Reading a nanobody interface with the toxin RelE

A phenylalanine sits on a helix of the target, its aromatic ring surrounded by a surface rich in lysines and glutamates. That target is the addiction module toxin RelE from Fusobacterium, and the binder is a nanobody of 119 residues. All the structures and binding effects described here are computed predictions, and none has been measured.

The target sequence is: MEIRYKNKRIRDICENEKKAIKKYNKIIAEKLIFSIEFLKNSKSLKDVADYNNFRLHELKYERKGQFAIDLGKTTGYRLIIEPVTVNKENEIISYESINIVEIMEVSNHYE

The starting nanobody is: QLQLVESGGGLVQPGGSLRLSCEASGFTVSPNVMYWYRQAPGKQRELVAFIIEEGETLYADSVKGRFTISRDNAKNTVYLQMNSLRPEDTAIYYCVTLILSDPDANRYWGKGTPVTVSS

The two are predicted to dock like this:
Amino acid sequence: MEIRYKNKRIRDICENEKKAIKKYNKIIAEKLIFSIEFLKNSKSLKDVADYNNFRLHELKYERKGQFAIDLGKTTGYRLIIEPVTVNKENEIISYESINIVEIMEVSNHYE
Amino acid sequence: QLQLVESGGGLVQPGGSLRLSCEASGFTVSPNVMYWYRQAPGKQRELVAFIIEEGETLYADSVKGRFTISRDNAKNTVYLQMNSLRPEDTAIYYCVTLILSDPDANRYWGKGTPVTVSS
Repeated sequence: MEIRYKNKRIRDICENEKKAIKKYNKIIAEKLIFSIEFLKNSKSLKDVADYNNFRLHELKYERKGQFAIDLGKTTGYRLIIEPVTVNKENEIISYESINIVEIMEVSNHYE
Repeated sequence: QLQLVESGGGLVQPGGSLRLSCEASGFTVSPNVMYWYRQAPGKQRELVAFIIEEGETLYADSVKGRFTISRDNAKNTVYLQMNSLRPEDTAIYYCVTLILSDPDANRYWGKGTPVTVSS
């Protein structure tokens, strides 16, 4: 799957293990490294949705259309992603048709 | 002294199986990220398989369903079980670790074990 980044800061964190380890603890950095590699090796968002440990879910309210991936069961950290679509219809998204995502942030704020 | 020693490579016919081993010394495999990479002649190194401390695994799309990464913490060893081998799996296979306690996040590479799939 193609990965895009919202900005240089998040790209550096996700693509540079040294920066991830320095910014986060070992557990979060390990899960982030794993999650980025998983996304790169996925065919579509369906593969991500089918991986139960990620607990992929759509965010609500002002973040509707964005999704969260767990970065470990008990860490409280999530990877926030946004599907890239050519034409977005309301409410219904075929996960199999989504093969580009943008990484928005790594967050420890629950919504 | 940190070392990774690969073994189990060789010549095998298409459809055959091999089990690669990677014995670690100077560190423990359990708390660290362990990888298998391969490099075919004239190509760049590519990820084959990935295992993290909690036992989660990831495979390159080209090997899914055929290859299995595992670890044996008692033997400080990581394995790659390769089934249904194809000529395109011909490569030098490298065991690689990322030491998460190292603030420089250096990757450490083994010397590699050659695998040839040919009739």

Numbering runs sequentially along each chain and follows no antibody scheme. The phenylalanine is RelE's Phe34, and the nanobody's CDR2 loop meets it with Phe50, Ile52, Glu56 and Leu58, while CDR3 reaches toward the target's Glu17 and Lys18. Each mutant is ranked against the baseline, meaning the best design so far.

How would changing the binder's threonine 57 to asparagine alter the interaction? It is predicted to weaken it, so threonine stays. This CDR2 residue only grazes the target's Phe34, yet the mutant cannot be placed reliably on RelE. So slight a contact does not explain the loss.

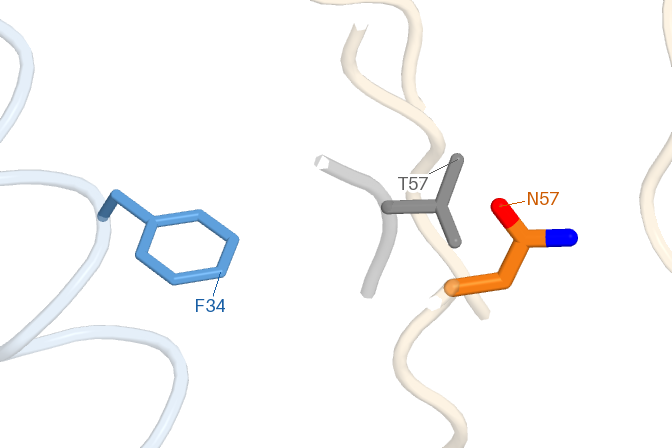
Threonine 57 (gray) to asparagine (orange) is shown with the target's Phe34 (blue). Dashes in these pictures mark polar contacts in a single prediction; only those that persist from model to model count as bonds in the text.

If CDR3's aspartate 104 were changed to serine, would the nanobody lose grip? No, its modelled grip stays about the same, and the baseline stands. Asp104 forms a salt bridge with the target's Lys18, which serine hardly reaches. That bridge may be worth little, as is common where water competes for the charges.

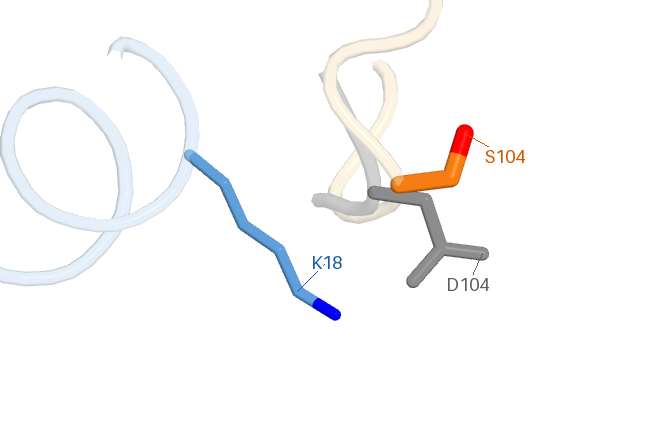
Aspartate 104 to serine is shown with the target's Lys18.

Does isoleucine 52 to leucine, in CDR2, improve binding? No, the prediction is a regression, and isoleucine is retained. Ile52 rests against the target's Glu30, Lys31 and Phe34, whereas the leucine mutant has no dependable pose. The two side chains are equal in size but branch at different carbons, which suggests that shape matters here.

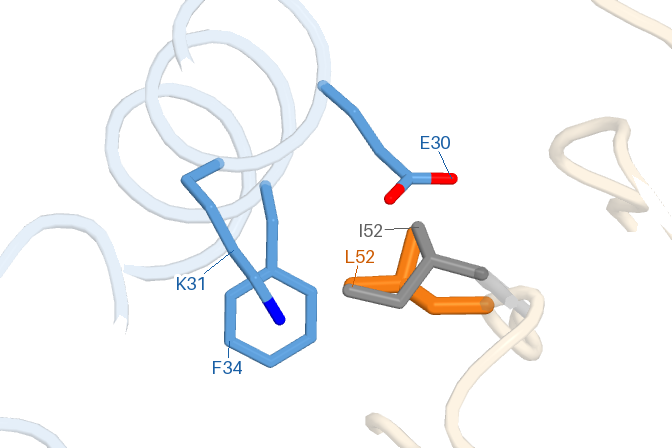
Isoleucine 52 to leucine appears with the target's Glu30, Lys31 and Phe34.

Is the mutant with arginine 107 to lysine, in CDR3, predicted to bind more strongly? No, it appears comparable, and arginine stays. Either residue forms a salt bridge with the target's Glu17, so a positive charge seems sufficient. Elsewhere, binder Leu98 gains contact with target Ile21, while binder Asp61 loses its bridge to target Lys43 and binder Ala105 leaves Glu17.

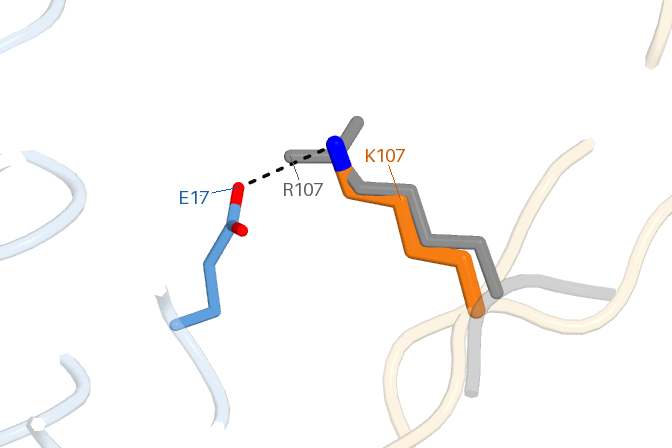
Arginine 107 to lysine is drawn with the target's Glu17.

How would valine 33 to isoleucine, in CDR1, change the interaction? It is expected to strengthen it, and this mutant becomes the baseline. Valine just brushes the target's Glu30, but isoleucine, one carbon larger, settles against both Glu30 and the target's own Ile33, probably filling spare room. Other contacts appear too: binder Glu53 forms a salt bridge with target Lys26, and target Asn41 gains packing from binder Leu58 and a backbone hydrogen bond with binder Tyr59.

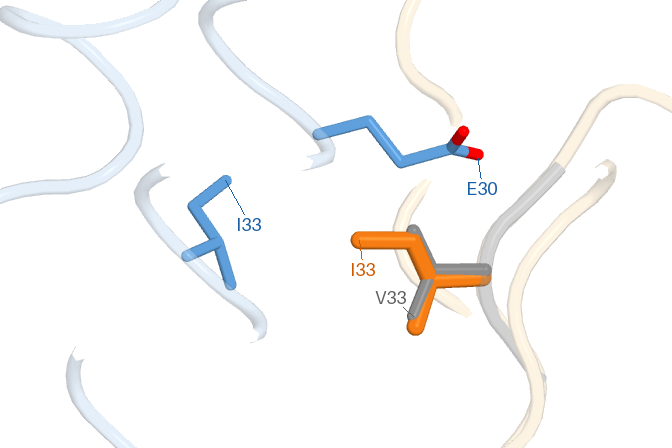
The binder's valine 33 to isoleucine is shown with the target's Glu30 and Ile33.

If isoleucine 52 to leucine were made on this new baseline, would the nanobody lose grip? Yes, its predicted grip loosens, so Ile52 remains. Leucine keeps the contacts with the target's Glu30 and Phe34 but gives up Lys31. Binder Phe50 also parts from target Ile33, and binder Tyr59 loses its bond to target Asn41, as though the different branching unsettles the loop.

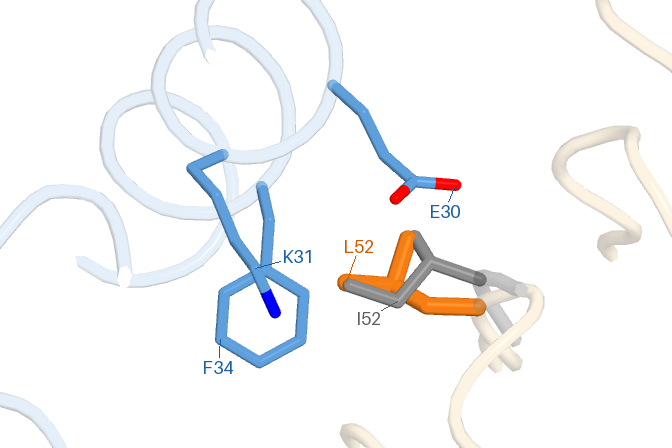
Isoleucine 52 to leucine is drawn with the target's Glu30, Lys31 and Phe34.

Does leucine 58 to glycine, in CDR2, represent an improvement? No, it is a large computed regression and is set aside. Leu58 lies across the target's Phe34, Glu37, Phe38 and Asn41, and the mutant yields no trustworthy complex. Glycine has no side chain to cover the two aromatic rings, and it may also make the backbone too flexible.

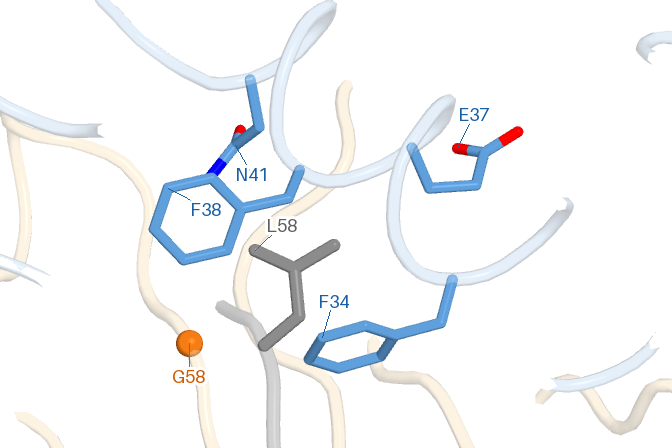
Leucine 58 to glycine appears with the target's Phe34, Glu37, Phe38 and Asn41.

Is the binder predicted to hold more strongly with isoleucine 52 to tyrosine? No, it appears to bind far more weakly, and the baseline is unchanged. Isoleucine's fit against the target's Glu30, Lys31 and Phe34 gives way to an uncertain pose. An aromatic ring might seem a natural partner for Phe34, but it is probably too bulky for this space.

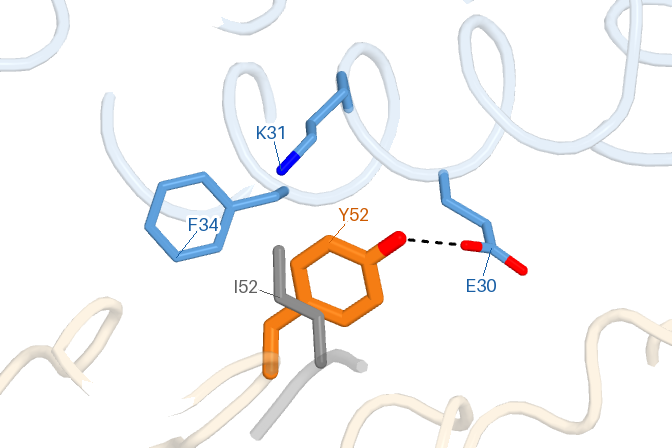
Isoleucine 52 to tyrosine is shown with the target's Glu30, Lys31 and Phe34.

How would proline 31 to aspartate, in CDR1, change the interaction? The prediction is that it likely wouldn't, so it is not adopted here. Pro31 makes a backbone hydrogen bond to the target's Lys26, while aspartate only skims that lysine despite its opposite charge. Binder Phe50 also loses contact with target Ile33.

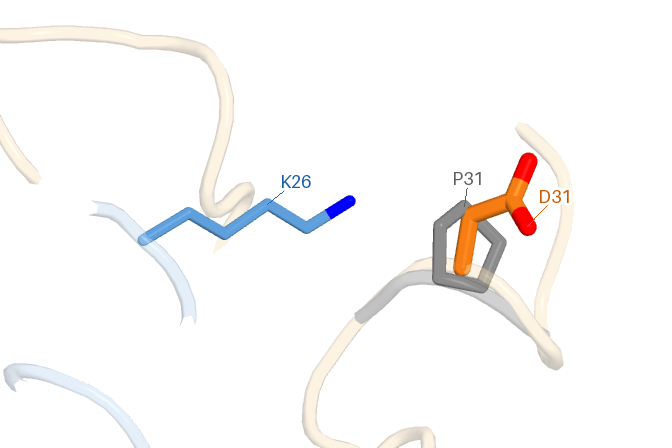
Proline 31 to aspartate is drawn with the target's Lys26.

If the binder's isoleucine 52 were changed to aspartate, would it lose grip? Yes, its modelled grip loosens greatly, and isoleucine is kept. No convincing pose replaces the packing against the target's Glu30, Lys31 and Phe34. Aspartate presumably lacks the required nonpolar shape, and it would bring a negative charge close to Glu30.

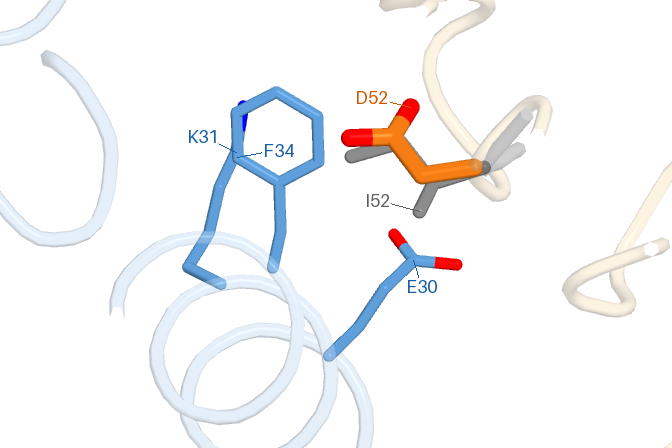
Isoleucine 52 to aspartate is laid onto the earlier design's pose, with the target's Glu30, Lys31 and Phe34.

Does proline 103 to aspartate, in CDR3, improve binding? Yes, it is a predicted improvement and joins the baseline. Proline scarcely meets the target's Lys18, whereas aspartate lies against the target's Lys22, and binder Leu100 gains contact with target Ile33. An acid plausibly suits these lysines, although no salt bridge appears, and removing proline's constraint on the loop may also help.

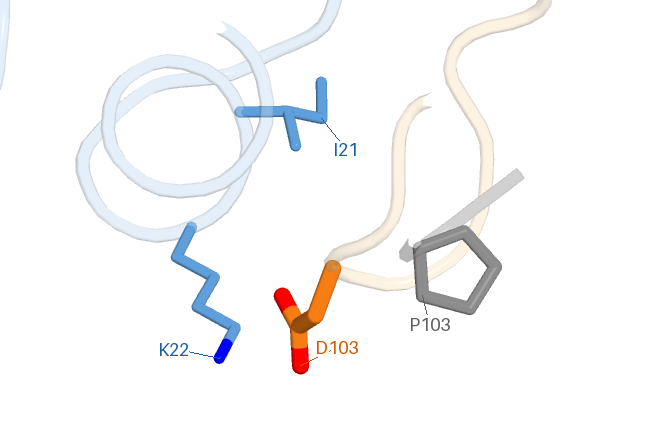
Proline 103 to aspartate appears with the target's Ile21 and Lys22.

Is the mutant with glutamate 53 to serine, in CDR2, predicted to bind more strongly? Yes, it appears to, and it becomes the baseline. Glu53 bridges to the target's Lys26 but also sits near the like charge of the target's Glu30. Serine keeps the backbone hydrogen bond to Glu30 and adds a second hydrogen bond to it. Trading repulsion for a bond seems to outweigh losing both the bridge and binder Phe50's contact with target Ile33.

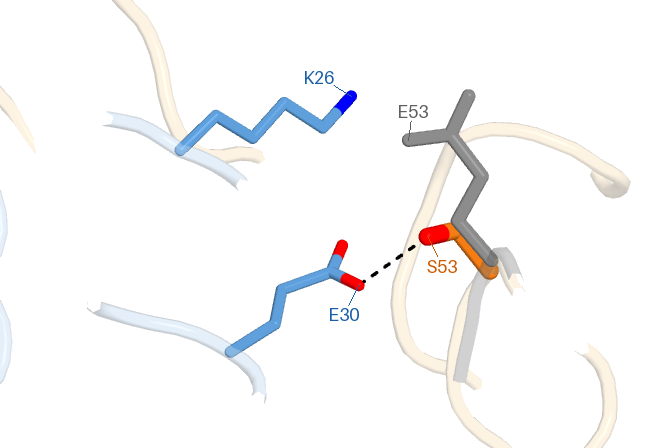
Glutamate 53 to serine is shown with the target's Lys26 and Glu30.

How would tyrosine 59 to leucine, in CDR2, change the interaction? It is expected to make little difference, and tyrosine stays. In this comparison both residues have only glancing contact with the target's Asn41, so the side chain probably contributes little. The binder's framework residue Asp61 gains a backbone hydrogen bond to Asn41, without evident benefit.

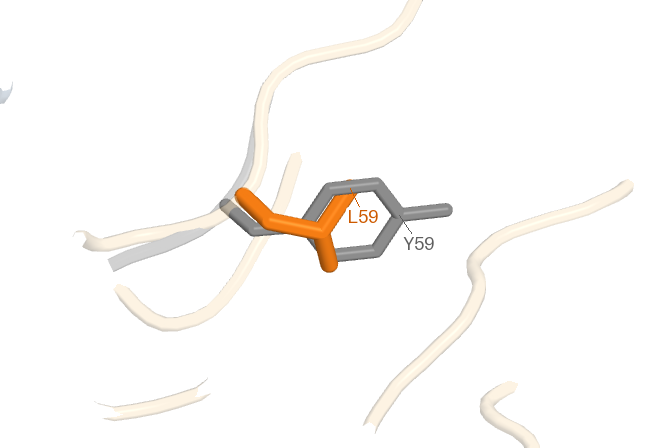
Tyrosine 59 to leucine is shown with no target residue near enough to draw.

If CDR3's alanine 105 were changed to aspartate, would the nanobody lose grip? Yes, its predicted grip loosens sharply, so alanine remains. Ala105 tucks against the target's Glu17 and Lys18, while aspartate loses Glu17 and keeps only a faint touch on Lys18. A larger, negative side chain is probably both crowded and repelled by Glu17.

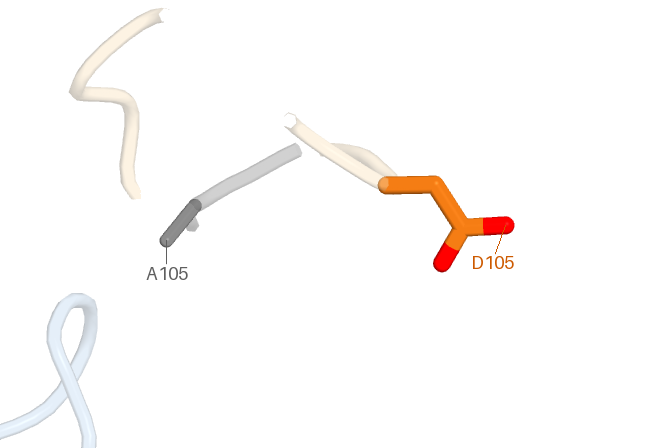
Alanine 105 to aspartate is shown with the old binder laid onto the new pose and no target residue near enough to draw.

Does changing the binder's isoleucine 33 to tryptophan improve binding? No, the computed result is a large regression, and isoleucine stays. In the baseline it leans on the target's Glu30, but the tryptophan mutant cannot be positioned with confidence. Taken with valine's result, this suggests room for one extra carbon but not for a double ring.

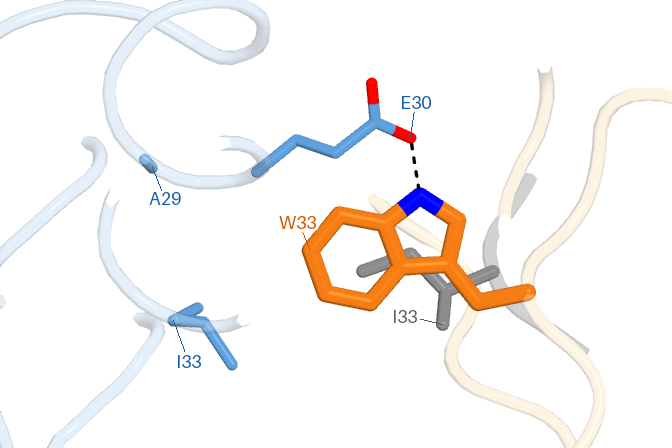
The binder's isoleucine 33 to tryptophan appears with the target's Ala29, Glu30 and Ile33.

Is the present baseline predicted to bind more strongly with proline 31 to aspartate? Yes, it appears so, and the substitution is kept. Both residues make a backbone hydrogen bond to the target's Lys26, so the contacts do not explain the gain. The same substitution is neutral before the binder acquires Asp103 and Ser53. One possibility is that an acid near Lys26 becomes useful once binder Glu53 no longer pairs with it.

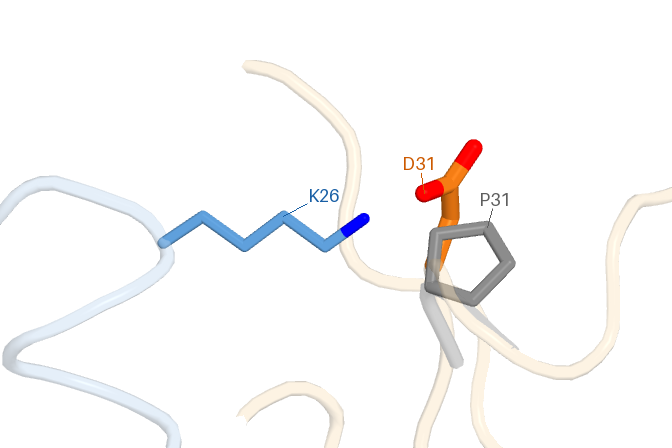
Proline 31 to aspartate is shown with the target's Lys26.

This mutant is the best design overall, ranking far above the start in predicted binding. It carries valine 33 to isoleucine, proline 103 to aspartate, glutamate 53 to serine and proline 31 to aspartate, and its interface is modelled with confidence.

Its sequence is: QLQLVESGGGLVQPGGSLRLSCEASGFTVSDNIMYWYRQAPGKQRELVAFIISEGETLYADSVKGRFTISRDNAKNTVYLQMNSLRPEDTAIYYCVTLILSDDDANRYWGKGTPVTVSS

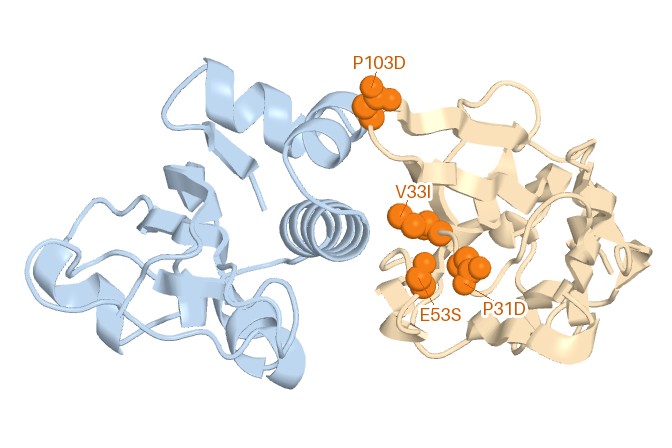
The whole final complex shows the target in pale blue and the binder in pale orange, with side chains that differ from the start as orange spheres.

What, then, does RelE want from a binder? The predictions favor closely fitted nonpolar side chains around its Phe34, with isoleucine at binder position 52 and leucine at 58, alongside Phe50. Near the target's Glu30 they favor isoleucine at binder position 33 and a small, neutral hydrogen bond partner at 53. Aspartates suit binder positions 103 and 31, near the target's Lys22 and Lys26, though the benefit at 31 depends on the rest of the sequence. Beside the target's Glu17, they favor a small alanine at 105 and accept arginine or lysine at 107. Binder Glu54 and Glu56 pair with target Lys31 but are untested, while positions 59 and 104 tolerate the substitutions tried.

The predictions argue against reshaping, enlarging or charging the binder's position 52, stripping the side chain from 58, or placing tryptophan at 33 or asparagine at 57. They also disfavor acids at 53 and 105, where a lysine is within reach but a target glutamate lies close by as well.